Mutating a nanobody against mouse Ttpal

The target is mouse alpha-tocopherol transfer protein-like (Ttpal).

Target sequence: MSEESDSLRTSPSVASLSENELPLPPPDPPGYVCSLTEDLVTKAREELQEKPEWRLRDVQALRDMVRKEYPYLSTSLDDAFLLRFLRARKFDYDRALQLLVNYHGCRRSWPEVFSNLRPSALKDVLNSGFLTVLPHTDPRGCHVLCIRPDRWIPSNYPITENIRAVYLTLEKLIQSEETQVNGIVILADYKGVSLSKASHFGPFIAKKVIGILQDGFPIRIKAVHIVNEPRIFKGIFAIIKPFLKEKIANRFFLHGSDLNSLHTNLPRNILPKEYGGTAGELDTASWNAVLLASEEDFVKEFCQPMPACDNLLGQPLLPEGLISDAQCDDSMRAMKSQLYSCY

Starting nanobody, numbered sequentially along the chain: QVQLQESGGGLVQPGGSLRLSCAASGFTFSSYEMSWVRQAPGEGREWVSSISSSGSTIYYADSVKGRFTIARDNVKNTLYLLMDSLKSDDTAVYYCARGYDEESYFGMDVWGQGTQVTVSS

Here is the predicted structure of the unmutated complex.
């Protein structure tokens, strides 16, 4: 079929030449096509330093840096993929490169969370209603990720399944260019959370999750709204707060049972009835359907065997994603040294 | 000392217009997103509108789109809200609020004392 003729034919340069003077033009190469509206282009310029006239040059610069500094790193080099990292680091090339390296390093260092990360592997979490994405964005276009720890029964599945579901959702959300520019908002409902349940999220796990979100994942978290938190949450927050960067820590808003405080930040018309909103009942099935419909994409992108130094050298990577000096030659040591900057 | 002071509120008939001002002092006004938030009697606070530090990105609540206009003057350190086609539902205390940083965001760390707008027939 001639489907390729629909998406690739509009070359601006063709307008300067007579149709009869040219041989059949070659197909346009595959390339990035920006889906941002004019308002989002303006926002990206102001907040992220993204200049449309330089965007592809910036992506090429990042691509070249990956090839030069991390030649053995297995990563996509597609424009759309690399652009996520530039946006998450406001087009700072060095920070974007570090984020890309950390993204892969973090995924290798925590296989319990990142192995076989696909929707069909997480049906217990999805069916529990532990997490969802609200159907309406906030007025700034942010998706609202709703997390309900009370829905988790520890004897049904371990806490790592909740963490897997969060990262699965974030991977889906960052495919949207709108989300890459706007970011997301988290609404966490801690109603009914006991000390026993909270103890499963200890300092070691908290450090890893927070570290990946801040330094190993190309997403912009604009706010974390906590509602219905029990008295023990103040102590829990004090344990995690040292792991938060100052900018992120200032975006945690603890509302208690005061829904009026929440509504100053998240309008009632995008919130479900449970949170004093007018958008109907909380719906978890729709987001679950979105994730499950993406099963094939997740398998293709994230469930392939990890190529690594151990595939090149025949030895496994260390549990922390680090390669020991005894296992690598000098060129692998340069790559290993840079991969370790994740930690 | 960081301060925000609203003015321009008053009594107006339905369909009327009003212009609110918010004078900012004690900080670099042009480095922050600014917002208007209102509170009707007996109700919680409702976000109305926000404007980015440069003025290039603007957001409105659905309830005021097409009727209200937010603007800022970074030379005079002043935020404005032009309210047209006022309805009784617009009756509230209107607060000026400063965002945490230059990015577009709902989080607000400094609030004015508010100015009363009353729309009554």
């Amino acid at each position: 079929m001639s489907e390729e003729s629909d998406s690739l034919r509009t070359s601006p340069s063709v307008a300067s030449l007579s149709e009869n003077e040219l041989p059949l033009p070659p197909p346009d190469p595959p390339g990035y096509v920006c889906s941002l509206t004019e308002d989002l282009v303006t926002k990206a310029r102001e907040e992220l330093q993204e200049k449309p006239e330089w965007r592809l040059r910036d992506v090429q610069a990042l691509r070249d840096m990956v090839r030069k500094e991390y030649p053995y790193l297995s990563t996509s080099l597609d424009d759309a993929f690399l652009l996520r990292f530039l946006r998450a680091r406001k087009f700072d090339y060095d920070r974007a490169l570090q984020l890309l390296v950390n993204y892969h390093g973090c995924r290798r260092s925590w296989p319990e969370v990142f192995s076989n990360l696909r929707p069909s592997a997480l049906k217990d979490v999805l069916n529990s209603g532990f997490l969802t994405v609200l159907p309406h964005t906030d007025p700034r276009g942010c998706h609202v990720l709703c997390i309900r720890p009370d829905r988790w029964i520890p004897s049904n599945y371990p806490i790592t399944e909740n963490i897997r579901a969060v990262y699965l959702t974030l991977e889906k959300l960052i495919q949207s260019e709108e989300t890459q520019v706007n970011g997301i908002v988290i609404l966490a409902d801690y109603k009914g959370v006991s000390l026993s349940k909270a103890s499963h999220f200890g300092p070691f796990i908290a450090k890893k999750v927070i570290g990946i979100l801040q330094d190993g994942f190309p997403i912009r978290i604009k706010a974390v709204h906590i509602v219905n938190e029990p008295r023990i949450f103040k102590g829990i927050f004090a344990i995690i707060k040292p792991f938060l960067k100052e900018k992120i820590a200032n975006r945690f808003f603890l509302h208690g049972s005061d829904l009026n405080s929440l509504h100053t930040n998240l309008p009632r018309n995008i919130l479900p009835k449970e949170y004093g909103g007018t958008a109907g009942e909380l719906d978890t099935a729709s987001w679950n359907a979105v994730l499950l419909a993406s099963e094939e994409d997740f398998v293709k992108e994230f469930c392939q065997p990890m190529p690594a130094c151990d595939n090149l050298l025949g030895q496994p990577l260390l549990p922390e994603g680090l390669i020991s000096d005894a296992q690598c030659d000098d060129s692998m040591r340069a790559m290993k040294s840079q991969l370790y900057s994740c930690y | 000392q960081v301060q925000l002071q609203e003015s321009g509120g008053g009594l107006v008939q339905p369909g009327g217009s009003l212009r609110l001002s918010c004078a900012a002092s004690g900080f670099t006004f042009s480095s922050y997103e600014m917002s208007w938030v209102r509170q009707a009697p007996g109700e919680g606070r409702e976000w109305v509108s926000s404007i980015s530090s440069s003025g290039s990105t603007i957001y409105y609540a659905d309830s005021v789109k097409g009727r209200f206009t937010i603007a800022r003057d970074n030379v005079k350190n002043t935020l404005y809200l032009l309210m047209d086609s006022l309805k009784s539902d617009d009756t509230a205390v209107y607060y000026c609020a400063r965002g945490y940083d230059e990015e577009s965001y709902f989080g607000m760390d400094v609030w004015g004392q508010g100015t009363q707008v009353t729309v009554s027939s």

All structures and binding effects here are model predictions, so experiments might show something different.

The first variant carries S54R in the binder's CDR2, where Ser54 hydrogen-bonds to target Glu46. Set against the starting design, our initial reference, it is predicted to bind about the same. Arg54 lies against Glu46 and makes a backbone hydrogen bond with it, but no salt bridge forms. Placing opposite charges side by side does not guarantee a useful pair, and the reference is unchanged.

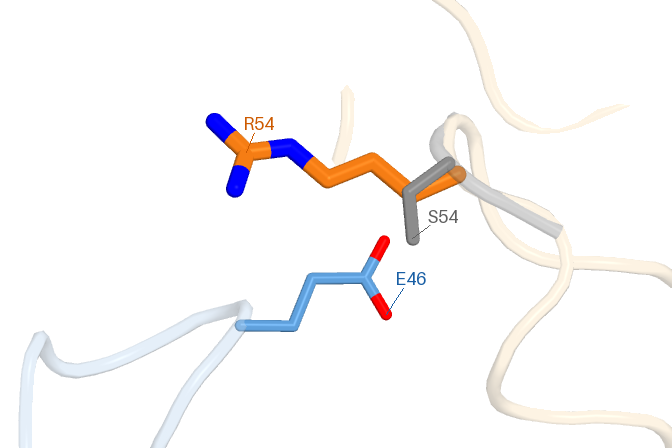
S54R beside target Glu46, with the old side chain gray, the new one orange and target residues blue. In every panel, a dashed line is a polar contact in that particular model; a bond that most other predictions lack is treated as absent in the text.

Consider E103S+S104D+F106Y in CDR3. Binder Glu103 forms salt bridges with a basic target patch (Lys90, Arg220, Lys222, Lys247 and Arg251), Ser104 hydrogen-bonds to target Glu47 and Lys222, and Phe106 rests on target Asp138, Pro139, Arg140 and Asn265. The combination worsens predicted binding and is dropped. No reliable pose emerges, so there are no new contacts to read, although removing the acid from the basic patch is a plausible cause.

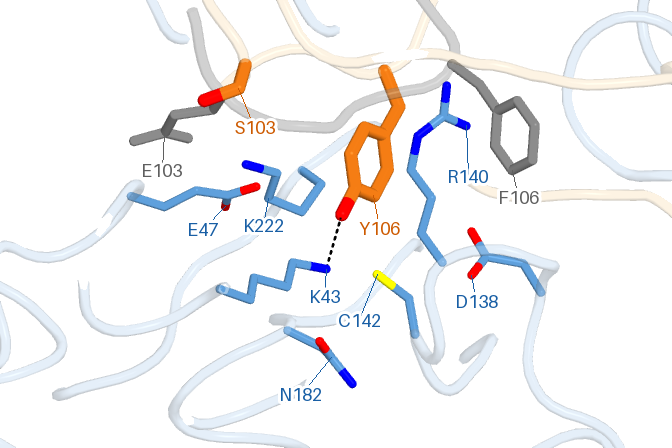
F106Y and E103S, with target residues including Glu47, Asp138, Arg140 and Lys222.

R98K+F106Y pairs the same change at Phe106 with a swap at the base of CDR3, where Arg98 has no stable target contact. Scoring suggests better binding, and this variant becomes the reference. Lys98 also makes no lasting contact, whereas Tyr106 hydrogen-bonds to target Asp138 and extends its packing to Val185, Ala223 and Leu266. Tyrosine seems suited to a site that offers nonpolar surface for a ring and an acid for a hydroxyl, though neither mutation is tested alone.

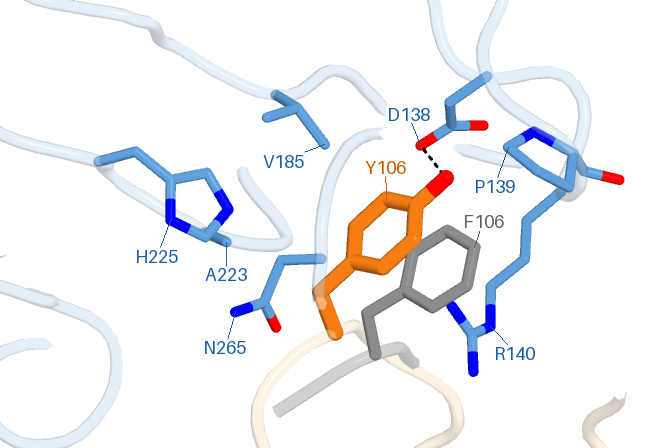
F106Y among target residues including Asp138, Arg140, Val185 and Ala223.

K98R+E103Q+S104D restores arginine at binder position 98 and moves a negative charge one place along the loop. In the reference, Glu103 pairs with target Lys90 and Arg251, and Ser104 bonds to target Glu47 and Lys222. The computed call on binding is strongly unfavorable, and the reference stands. The nanobody cannot be placed with confidence. Glutamine keeps glutamate's shape but cannot form salt bridges, and an acid next door apparently does not compensate.

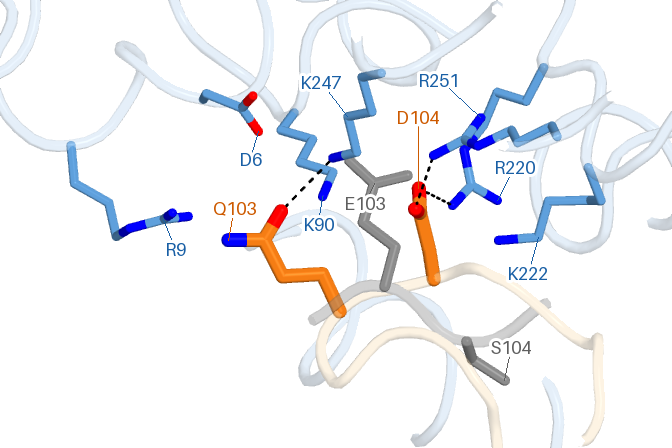
S104D and E103Q, with target residues including Lys90, Arg220, Lys222, Lys247 and Arg251.

K98R+S104T combines that reversion with an extra methyl group on the binder serine that bonds to target Glu47 and Lys222. Compared with the reference, the variant is predicted to bind more weakly, and it is set aside. Thr104 loses those hydrogen bonds and only grazes Lys222, while binder Tyr106 loses contact with target Leu266. A branched side chain may fit this stretch of loop poorly, but K98R could share the blame.

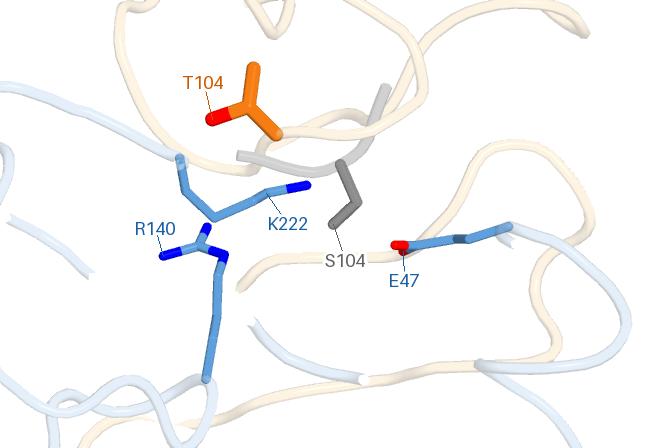
S104T near target Glu47, Arg140 and Lys222.

Now consider K98R+G99V, which changes adjacent CDR3 residues that have no steady hold on the target. It greatly worsens modelled binding and is discarded. With no dependable pose, contacts cannot explain the loss. Glycine allows backbone angles and tight spaces that valine does not, so the loop's shape may be disturbed.

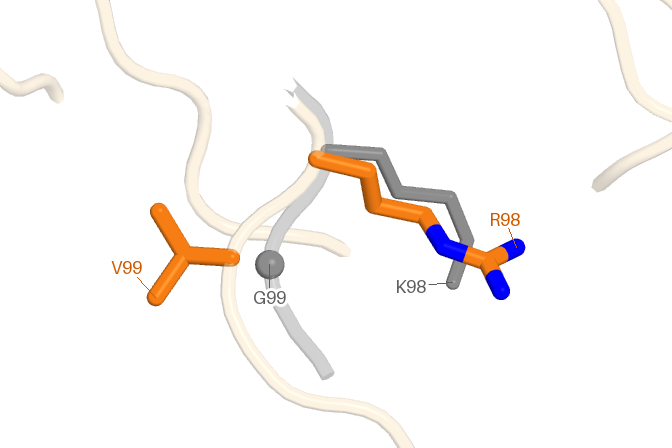
K98R and G99V, with the old binder laid onto the new pose and no target residue near enough to draw.

In K98R+Y100L+S104D, the reversion accompanies changes to binder Tyr100, which lies against target Asn250 and Phe253, and Ser104, the partner of target Glu47 and Lys222. Scoring suggests poorer binding, so the reference stays. Leu100 keeps only the Phe253 contact. Asp104 gains salt bridges to target Arg220, Lys222 and Arg251, but it also sits close to the negative Glu47. That repulsion, the lost aromatic ring or the reversion may outweigh the new charge pairs.

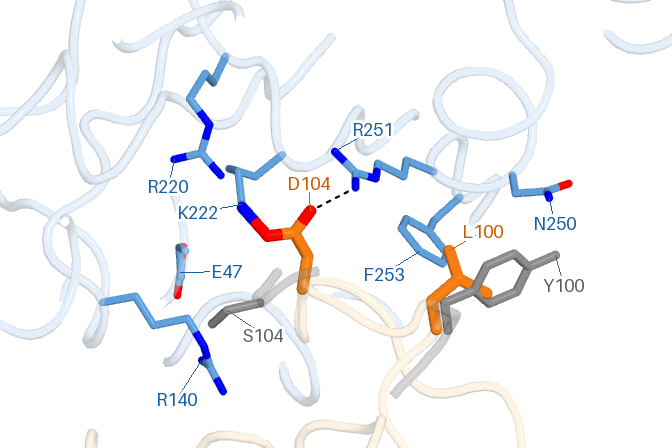
S104D and Y100L, with target residues including Glu47, Arg220, Lys222, Arg251 and Phe253.

S31R+M108Y alters Ser31 in CDR1, which has no stable contact, and Met108 in CDR3, which just brushes target Thr264. The predicted effect on binding is favorable, and the variant becomes the reference. Tyr108 packs against Thr264, while Arg31 finds no partner. Binder Tyr105 also gains hydrogen bonds with target Glu47 and Arg140. A broad, rigid ring may seat the loop better than flexible methionine, although a contribution from Arg31 cannot be excluded.

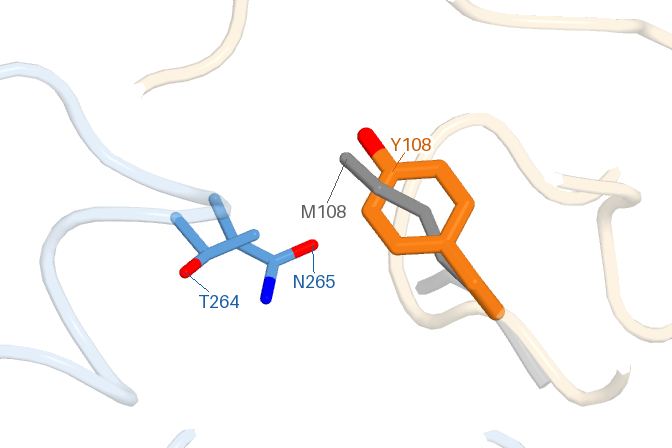
M108Y beside target Thr264 and Asn265.

S104T now appears alone, in a reference where binder Ser104 has no persistent target contact. The variant is predicted to bind slightly more weakly, so serine stays. Thr104 gains a hydrogen bond to target Arg251, but binder Tyr105 lets go of target Glu47, and binder Glu33 loses its salt bridge to target Arg140. The extra methyl may nudge the loop enough to cost more than the new bond returns.

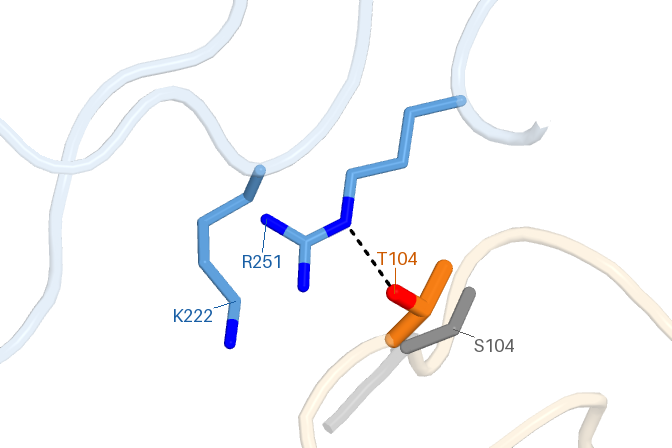
S104T near target Lys222 and Arg251.

Take S50V in CDR2, where Ser50 hydrogen-bonds to target Arg140. It worsens predicted binding and is not kept. Val50 packs against Arg140, while binder Glu33 loses its salbridge partner in that arginine and ends up near target Glu47. The likely cost is lost polar bonding together with an acid left beside another acid.

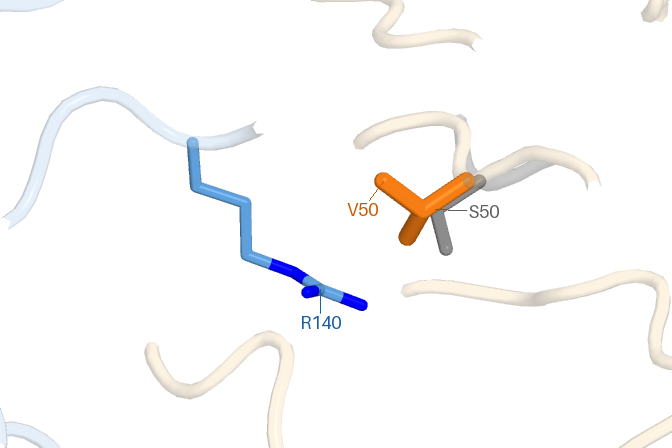
S50V beside target Arg140.

R31S+K98R+Y108L returns the non-contacting binder positions 31 and 98 to their starting residues and replaces the tyrosine resting on target Thr264. Scoring points to poorer binding, and the reference holds. Leu108 only skims target Thr264 and Asn265, the pose shifts, and binder Tyr105 loses target Glu47. Leucine thus makes little contact here, as methionine did, which fits a preference for an aromatic ring without isolating it.

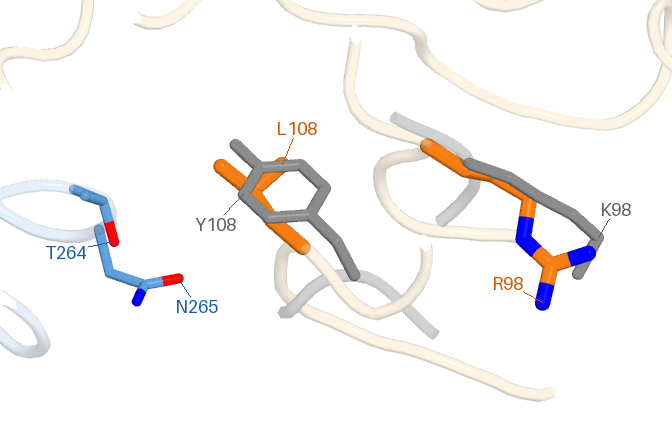
Y108L and K98R, with target Thr264 and Asn265.

Y100W enlarges the CDR3 ring that lies against target Phe253. The computed call on binding is unfavorable, and tyrosine is retained. Trp100 keeps that contact, packs against target Asn250 and hydrogen-bonds to its backbone. Elsewhere, however, binder Glu33 loses its salt bridge to target Arg140, and binder Tyr106 no longer packs against target Asp138. The bigger ring may improve its own surroundings at the expense of the overall fit.

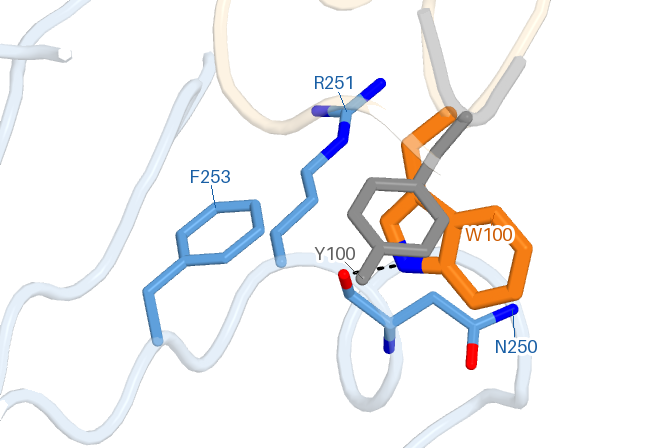
Y100W with target Asn250, Arg251 and Phe253.

E33S+S50V+E102D+V110Y changes binder Glu33 in CDR1 and Ser50 in CDR2, which hold target Arg140 by a salt bridge and a hydrogen bond respectively, along with Glu102 and Val110 in CDR3, which lack stable contacts. This variant is predicted to bind far more tightly than the reference and replaces it. Val50 and binder framework residue Trp47 now pack against Arg140, while Ser33, Asp102 and Tyr110 make no steady contact. Binder Arg45 reaches target Thr264, and binder Thr57 meets target Lys43.

Recall that S50V alone is unfavorable, so its company matters. Perhaps removing Glu33 avoids the stranded acid and lets nonpolar groups settle against the arginine. The mutations at 102 and 110 could also act indirectly, and the credit cannot be divided.

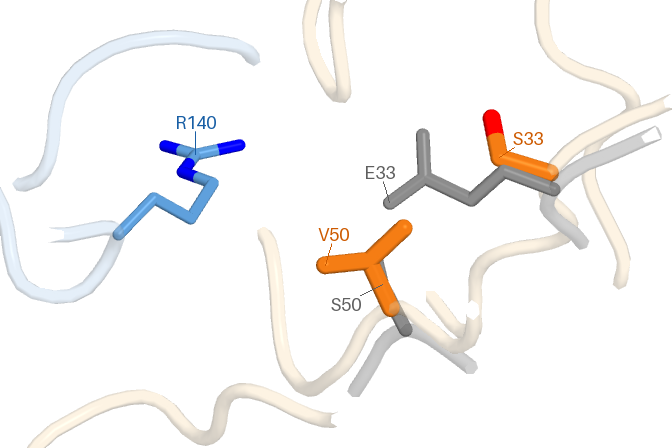
S50V and E33S around target Arg140.

Consider S104E+Y106E+Y108Q in CDR3. In the new reference, Ser104 hydrogen-bonds to the backbone of target Lys222, Tyr106 bonds to target Asp138 amid extensive packing, and Tyr108 lies on target Thr264 and bonds to its backbone. The combination sharply worsens predicted binding and is rejected. No trustworthy pose remains. Likely contributors are the loss of the rings and the placing of acids near target Asp138 and Glu47.

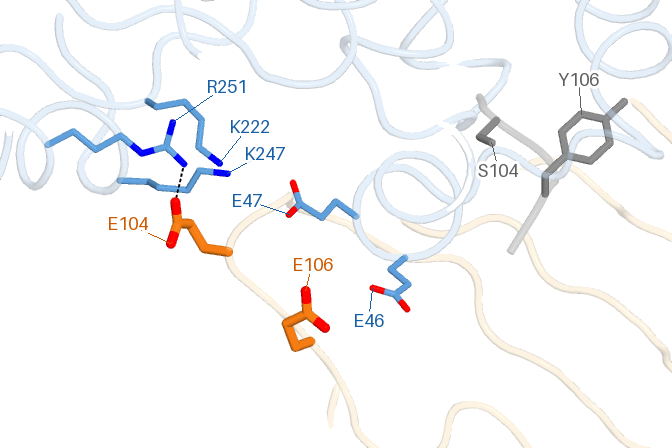
Y106E and S104E, with the old binder laid onto the new pose and target Glu46, Glu47, Lys222, Lys247 and Arg251 drawn.

S53W+I58T+A61V changes Ser53 and Ile58 in CDR2 and Ala61 in the framework, none of which touches the target consistently. Scoring suggests essentially unchanged binding, so the reference stays. Trp53 grazes target Glu46, Thr58 makes no stable contact, and Val61 packs against target Pro267. These additions may be too peripheral to matter, or be offset as binder Thr57 loses target Lys43.

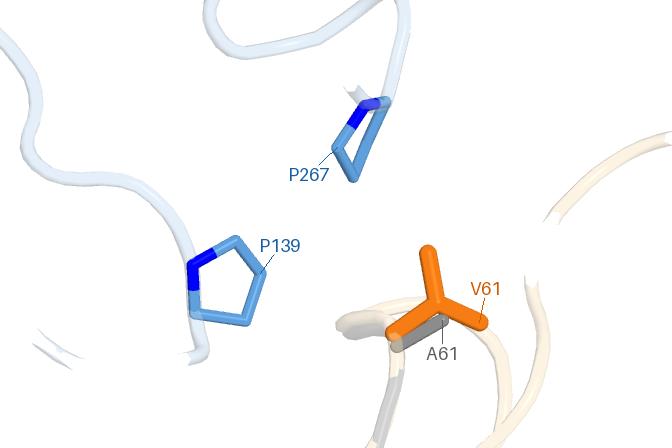
A61V near target Pro139 and Pro267.

The best design overall is S31R+E33S+S50V+R98K+E102D+F106Y+M108Y+V110Y. It is predicted to bind far better than the starting nanobody, and its interface is modelled with confidence.

Final sequence: QVQLQESGGGLVQPGGSLRLSCAASGFTFSRYSMSWVRQAPGEGREWVSVISSSGSTIYYADSVKGRFTIARDNVKNTLYLLMDSLKSDDTAVYYCAKGYDDESYYGYDYWGQGTQVTVSS

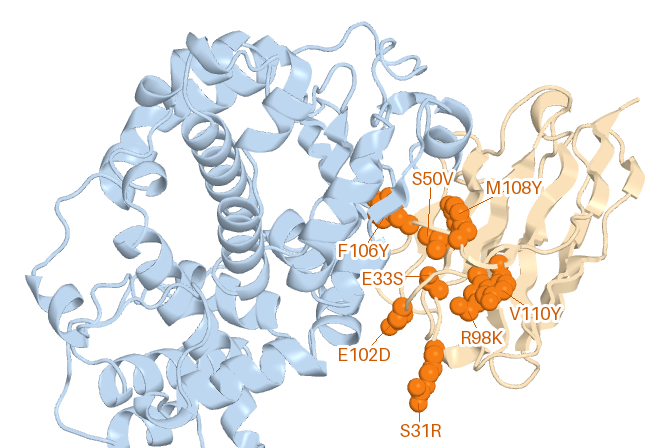
The final complex, with the target pale blue, the binder pale orange and side chains that differ from the start as orange spheres.

Against Ttpal, the predictions favor a binder whose CDR3 carries most of the interface through tyrosines and well-placed acids. Tyr106 fills the site around target Asp138, Val185 and Ala223, Tyr108 covers target Thr264, Tyr105 bonds to target Glu47, and Tyr100 rests on target Phe253. Binder Asp101 and Glu103 meet the target's basic Arg251, Lys90 and Lys247, and a small, neutral serine is preferred at 104. Around target Arg140, the favored arrangement is packing by binder Trp47, Val50 and Tyr59, with valine succeeding only alongside Ser33, Asp102 and Tyr110.

The predictions argue against tryptophan at binder position 100, threonine at 104 and valine at 50 on its own. Less directly, since the evidence comes from combinations, they disfavor neutralizing Glu103, putting acids at 104 or 106, giving up the rings at 100, 106 or 108, and replacing Gly99. Every variant that restores Arg98 also fares worse, so lysine is the safer choice there, although that change is never tested alone.